Side-chain changes in a minibinder against a Mut7-C RNAse domain protein

A lone tryptophan sits in a loop at the binding site of this target, a Mut7-C RNAse domain-containing protein from Halobacteria. Every structure and binding effect here comes from computation, not measurement.

Target sequence: MARRLLLDVMLGKLARYLRMCGYDAAYALDHGVEADDDVLALARDEDRQLVTRDRQLAERAPGGVHVGSREIEDQLRELRREGFELTLSDRPTRCGRCNGRVEPVDAGEAVPDYAPDPADTPCHRCRDCGQVFWKGSHWDDVRERLARL

Starting minibinder: GESLAEKLLRMIKNAFYFFTALMLVDVVEVFVKKNGIDDKEFVRELRKIADEYDDGKISLEELKEKIRELLKKNGFSDEFIEEFLKIIEEFLN

This is the structural model for those sequences.
């Protein structure tokens, strides 16, 4: 069963990593939500599992997950210990920027100037925000980092 | 009229989900390829600096200083360098 997550305001970078791993990972500040009661209400209303650095807030949320570290690699290790699968999929499914769903770009489709030619390099586009991404050296670096956890 | 420098800054701003310095290098590599620029040494030097940062060997401030030096060496204006470094700090911080 796919986990649907909500990350609190302190975990924006972790949210991006989780999106790269294929998780539906909402980020509280993207929704304009910061106060504890509002975070809990958002998690409940959208049926999301809360991930937070605040232990007491995690205990208030059904199925809430506490991550104690400020460092991203340690946060990822804490999530792995909680049973999260942390691998980059061959087929990206979530936008790292906005959490929207992504789809492949056809070889003849126009892409923004920052992206490589889709005929040369497979690209994916977010349905919601239009961000295009591809598997460059940054992707390989993240994959290797996740493999070393 | 958009200059090459202005185009590069726009491309970096629009590639808006940097959380590693290597992502910056990948965008610069796309830029040089699309504009017919044969500047393999510039890309190689930038990648070396980015690897050091992403491996935790240098701080964000050291990354910015090394990139400033590289950009000055390659003839970029102070105005361009200032904006480039602001983008880096905003996305990697």
């Amino acid at each position: 069963m796919a986990r649907r997550l909500l990350l609190d305001v302190m975990l924006g970078k972790l949210a991006r990593y989780l999106r790269m791993c294929g998780y539906d990972a909402a980020y509280a500040l993207d929704h304009g939500v910061e106060a504890d009661d509002d975070v809990l209400a958002l998690a409940r209303d959208e049926d999301r599992q809360l991930v937070t650095r605040d232990r007491q807030l995690a205990e208030r949320a059904p199925g809430g997950v506490h991550v104690g570290s400020r460092e991203i690699e340690d946060q990822l290790r804490e999530l792995r210990r909680e049973g999260f699968e942390l691998t980059l999929s061959d087929r990206p499914t979530r936008c790292g920027r906005c959490n929207g769903r992504v789809e492949p770009v056809d070889a003849g489709e126009a892409v923004p100037d920052y992206a490589p030619d889709p005929a040369d390099t497979p690209c994916h586009r977010c349905r919601d925000c239009g961000q295009v991404f591809w598997k460059g050296s940054h992707w390989d670096d993240v994959r290797e980092r996740l493999a070393r956890l | 009229g958009e200059s090459l420098a202005e185009k590069l800054l726009r491309m970096i701003k629009n590639a808006f989900y940097f959380f590693t310095a290597l992502m910056l290098v990948d965008v610069v590599e796309v830029f040089v390829k699309k504009n017919g620029i044969d500047d393999k040494e510039f890309v190689r030097e930038l990648r070396k600096i980015a690897d050091e940062y992403d491996d935790g060997k240098i701080s964000l401030e050291e990354l910015k200083e090394k990139i400033r030096e590289l950009l000055k060496k390659n003839g970029f204006s102070d105005e361009f360098i200032e904006e480039f470094l602001k983008i880096i700090e905003e996305f990697l911080n």

All changes are in the binder. Each variant is made from the reference, the best design so far, and compared with it.

True or false: proline in place of Phe18 would cost the binder some binding. Prediction: false; it gains binding, and proline is carried forward. Neither residue at this loop position steadily touches the target. Nearby, binder Ala15 gains a backbone hydrogen bond to target Gln131, while binder Phe16 leaves target Arg97. Proline may help by stiffening the loop.

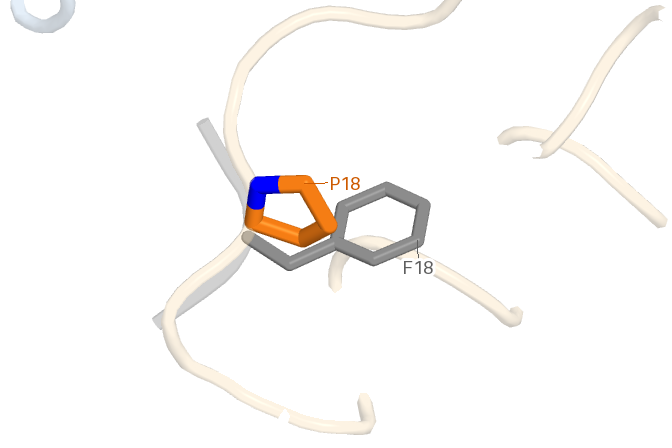
Proline in place of Phe18, with the old side chain gray, the new one orange and no target residue (blue in other close-ups) near enough to draw. Throughout, dashed lines are the polar contacts of just the one model drawn; the text counts only contacts that most of the models share.

Do glutamates in place of Met11 and Tyr17, with tyrosine in place of Val30, weaken or strengthen the association? Prediction: they weaken it greatly, and the reference stands. In the reference, Met11 lies against target Asp113 and Tyr114, Tyr17 against target Arg16, and Val30 against target Ala115 and Pro116. The variant cannot be placed reliably on the target, and no single change can be blamed.

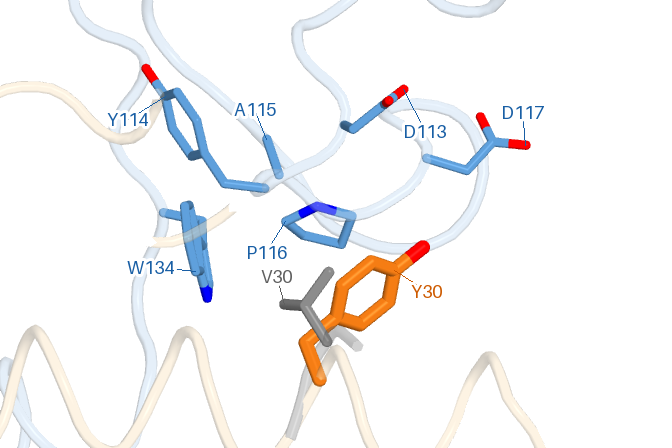
Tyrosine in place of Val30, with target Asp113 through Asp117 and Trp134.

Should isoleucine in place of Ala15 go into the affinity-maturation round? Prediction: no; it seems to undermine binding badly. In the binder's loop, alanine rests on target Tyr114 and bonds through its backbone to target Gln131. Isoleucine merely grazes Gln131, and neighboring contacts rearrange, suggesting too little room for a branched side chain.

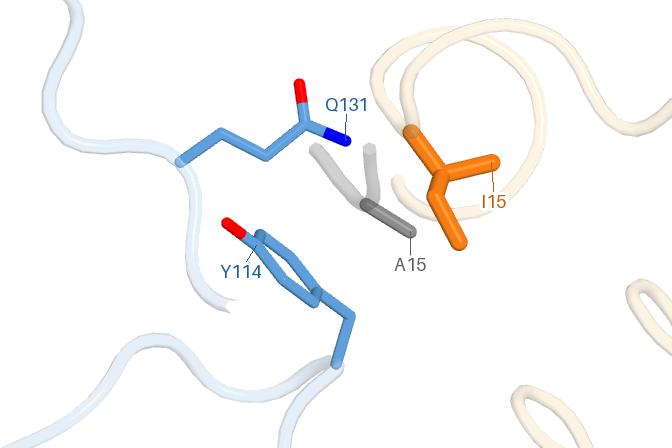
Isoleucine in place of Ala15, with target Tyr114 and Gln131.

What happens to affinity when glutamate is introduced in place of Asp26? Prediction: affinity falls sharply, so aspartate stays. From the second helix, Asp26 hydrogen-bonds to both the backbone and side chains of target Ser137 and His138. Glutamate yields no trustworthy model of the complex. Since the charge is the same, its extra carbon probably spoils a precise fit.

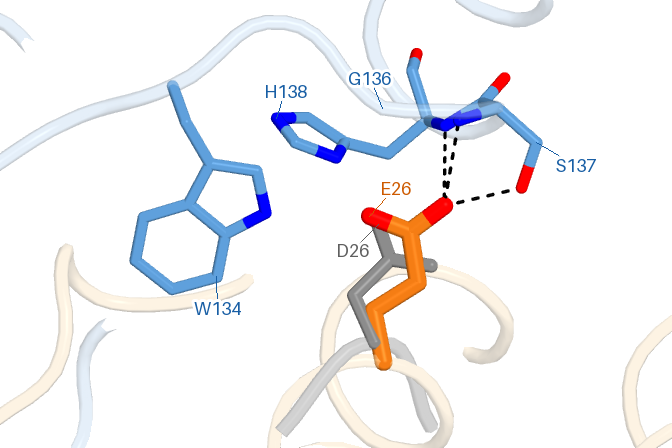
Glutamate in place of Asp26, with target Trp134, Gly136, Ser137 and His138.

Tell me whether lysine in place of Arg47 affects binding. Prediction: it seems to; binding improves, and lysine joins the reference. Both residues hydrogen-bond to target Ser137 from the third helix. Binder Asp55 gains a salt bridge with target Arg148, though binder Asp26 loses a bond to Ser137. The slimmer lysine may let this helix settle more favorably.

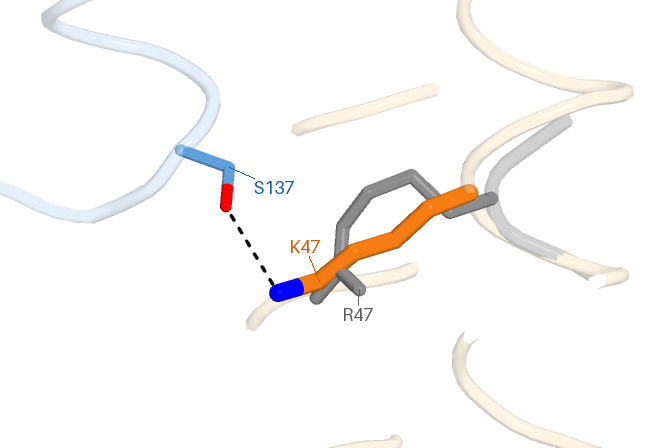
Lysine in place of Arg47, with target Ser137.

True or false: tyrosine in place of Asp54 would cost the binder some binding. Prediction: true; much is lost, and aspartate stays. Asp54 sits near the like-charged target Asp141 but makes a backbone hydrogen bond to target Arg145. Tyrosine trades these for packing and a hydrogen bond with Asp141. Binder Lys47 loses target Ser137 and binder Asp55 loses its bridge to Arg145, so the ring may displace the third helix.

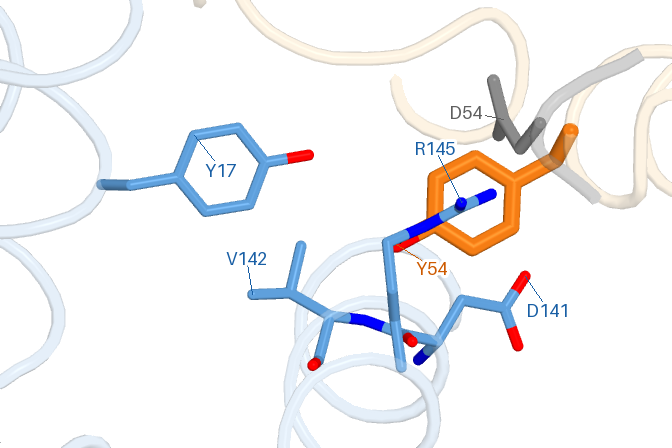
Tyrosine in place of Asp54, with target Tyr17, Asp141, Val142 and Arg145.

Does the variant with tryptophan in place of Phe16, lysine in place of Leu22 and arginine in place of Leu92 weaken or strengthen the association? Prediction: it does neither, and the reference stands. Phe16 only brushes target Gln131, whereas tryptophan spreads across a patch including target Met20, Arg97 and Phe133. Lys22 adds a salt bridge to target Asp141, Arg92 makes no lasting contact, and binder Lys47 loses its hydrogen bond. Gains and losses may cancel.

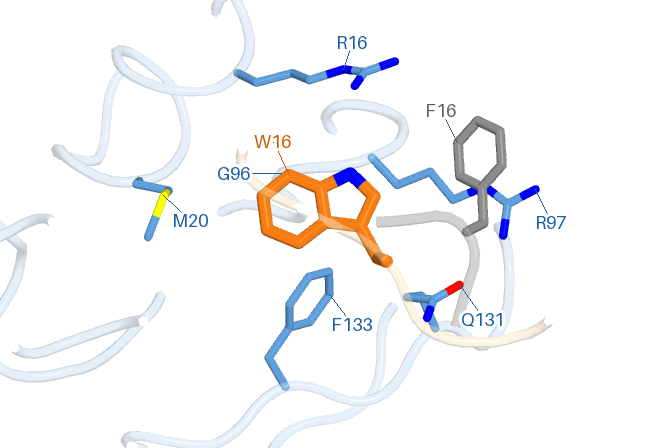
Tryptophan in place of Phe16, with target Arg16, Met20, Gly96, Arg97, Gln131 and Phe133.

Should lysine in place of Met11 go into the affinity-maturation round? Prediction: no; it seems to undermine binding severely. From the first helix, methionine covers target Asp113 and Tyr114. Lysine forms a salt bridge with Asp113 but abandons Tyr114, as does binder Asn14. Nonpolar contact with that ring appears to be worth more than the charge pair.

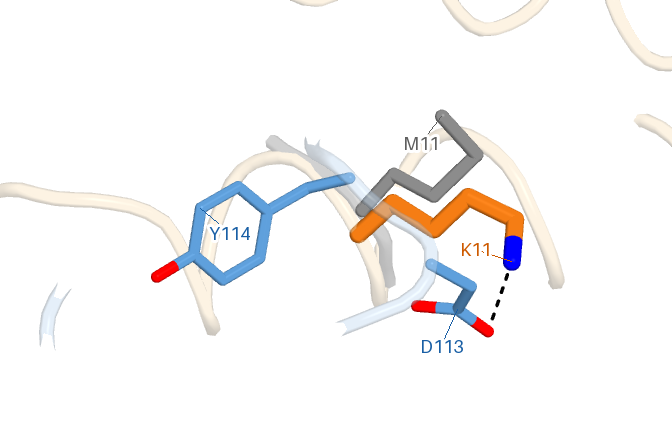
Lysine in place of Met11, with target Asp113 and Tyr114.

What happens to affinity when glutamine is introduced in place of Met23? Prediction: affinity falls, so methionine stays. Met23, in the second helix, touches target Met20 and His138, while glutamine keeps only His138. A polar amide is probably a poorer partner for the target's greasy methionine.

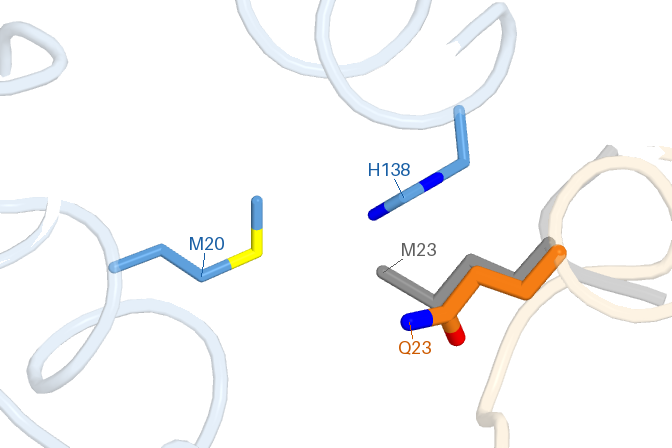
Glutamine in place of Met23, with target Met20 and His138.

Tell me whether glutamate in place of Leu22 affects binding. Prediction: it seems to; binding weakens, and leucine stays. Leucine leans from the second helix onto target Ser137, His138 and Asp141. Glutamate loses Asp141, plausibly through repulsion, which fits the earlier variant in which lysine here paired with that residue.

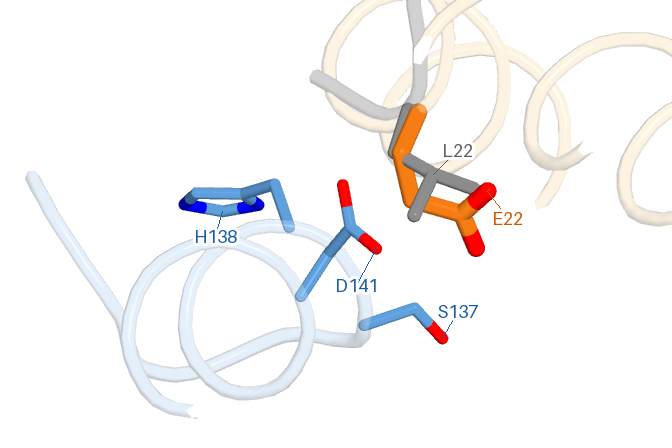
Glutamate in place of Leu22, with target Ser137, His138 and Asp141.

True or false: tryptophan in place of Phe19 would cost the binder some binding. Prediction: true, binding is lost, and phenylalanine stays. This loop residue nestles against target Lys13, Arg16, Tyr17 and Met20. Tryptophan swaps Lys13 for target Gly96. The larger ring may fit less well, though the contacts alone do not explain the loss.

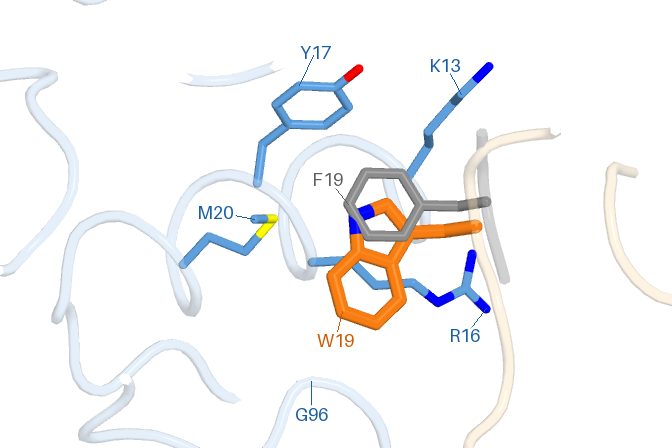
Tryptophan in place of Phe19, with target Lys13, Arg16, Tyr17, Met20 and Gly96.

Do serine in place of Ala5, proline in place of Asn14 and glycine in place of Phe19 weaken or strengthen the association? Prediction: they weaken it, and none is kept. Position 5 has no steady contact either way. Pro14 keeps asparagine's contacts with target Tyr114 and Gln131 and adds a backbone bond to target Arg97, but Gly19 gives up nearly all the ring's packing. That is a likely cause, though it is not tested alone.

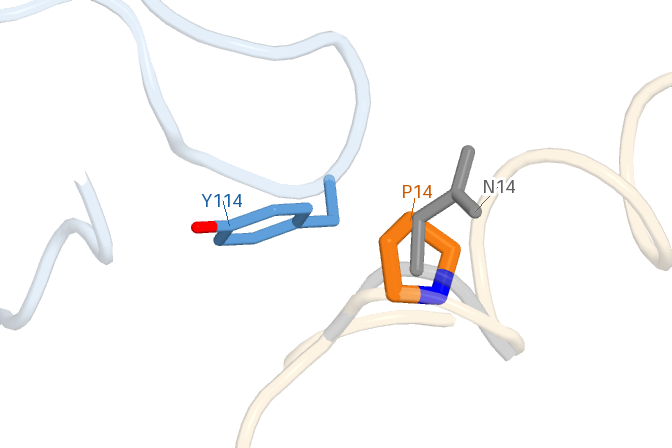
Proline in place of Asn14, with target Tyr114.

Should glycine in place of Ala15, arginine in place of Tyr17 and lysine in place of Asp51 go into the affinity-maturation round? Prediction: yes; together they seem to boost binding, and all enter the reference. In the third helix, Lys51 turns a like-charge encounter with target Asp141 into a salt bridge, although target Arg148 is close. In the loop, Gly15 makes lighter contact than alanine, while Arg17, replacing a loosely engaged tyrosine, takes over the backbone bond to target Gln131 and lies against target Arg97 despite their shared charge. The credit cannot be divided.

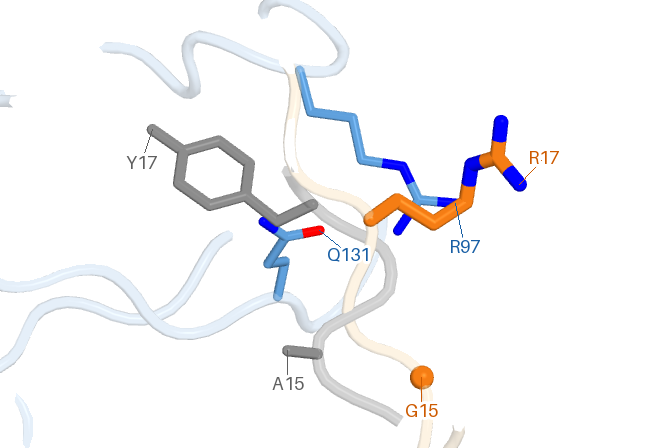
Arginine in place of Tyr17 and glycine in place of Ala15, with the old binder laid onto the new pose beside target Arg97 and Gln131.

What happens to affinity when methionine is introduced in place of Arg10? Prediction: affinity holds steady, and the reference keeps arginine. The salt bridge from the first helix to target Asp113 disappears with nothing replacing it, so it probably contributes little.

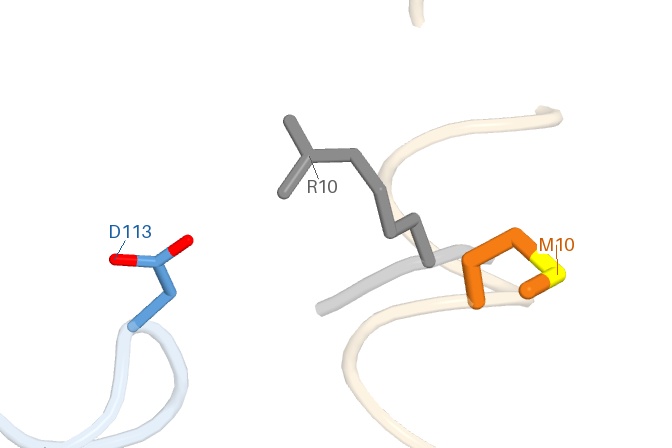
Methionine in place of Arg10, with target Asp113.

Tell me whether leucine in place of Lys34 affects binding. Prediction: it seems to; binding weakens greatly, and lysine stays. Lys34 reaches from the second helix to hydrogen-bond with the backbone of target Asp113 and Ala115. Leucine's side chain cannot donate such bonds and only skims Asp113, apparently releasing an important tether.

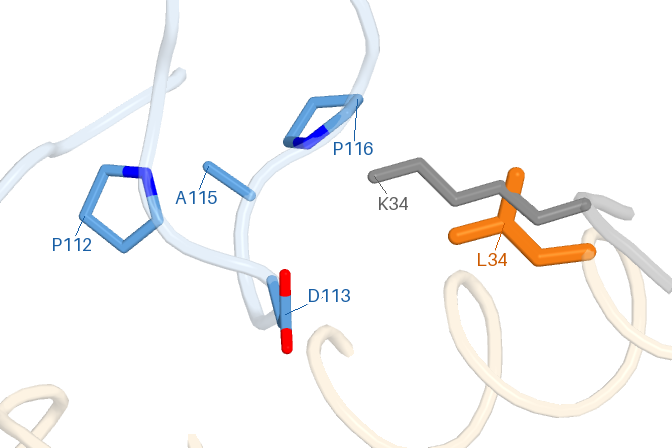
Leucine in place of Lys34, with target Pro112, Asp113, Ala115 and Pro116.

True or false: serine in place of Thr20 would cost the binder some binding. Prediction: false; it gains binding, and serine is adopted. In the loop, threonine scarcely meets target His138, whereas serine sits against it and forms a hydrogen bond. Binder Phe19 also reaches target Phe133. Shedding the methyl group may free the hydroxyl to approach.

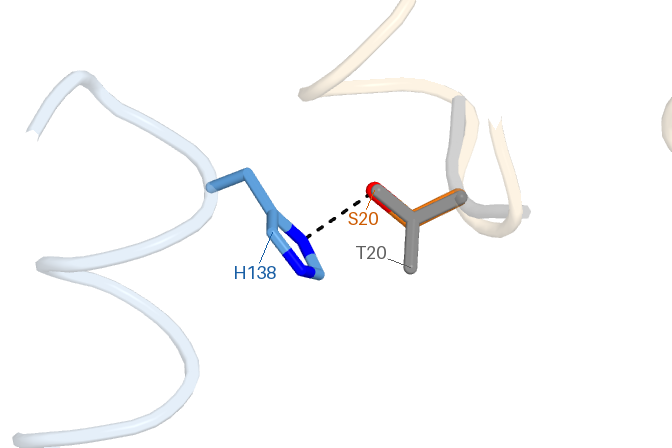
Serine in place of Thr20, with target His138.

This variant is the best overall, carrying Gly15, Arg17, Pro18, Ser20, Lys47 and Lys51. Its modelled interface is confident, and it is predicted to bind far better than the start.

Final minibinder: GESLAEKLLRMIKNGFRPFSALMLVDVVEVFVKKNGIDDKEFVRELKKIAKEYDDGKISLEELKEKIRELLKKNGFSDEFIEEFLKIIEEFLN

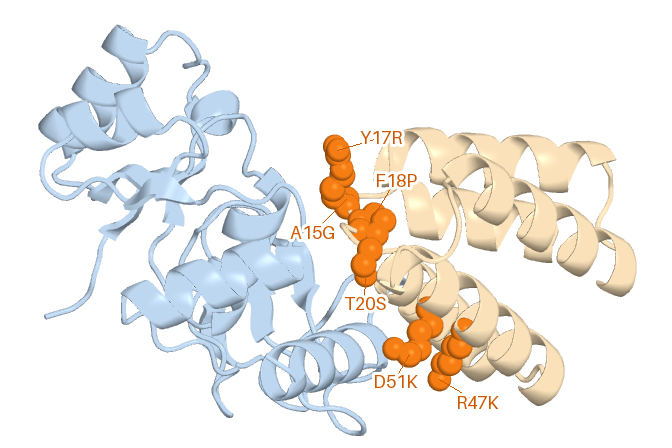
The final complex, with the target pale blue, the binder pale orange and the changed side chains as orange spheres.

The predictions favor a binder anchored by Asp26 at target Ser137 and His138, Lys34 at the backbone of target Asp113 and Ala115, and Met11 on target Tyr114. They favor nonpolar packing from binder Phe19, Leu22 and Met23, with binder Val27 and Val30 covering target Trp134 in the final model. The binder's loop does best with a small residue at 15, proline at 18 and serine at 20. Its third helix suits Lys47 and Asp54 and, on shared evidence, Lys51 facing target Asp141. The predictions disfavor added bulk at binder positions 15, 19 and 54, a longer acid at 26, an acid at 22, lysine at 11, glutamine at 23 and the loss of the hydrogen-bond donor at 34.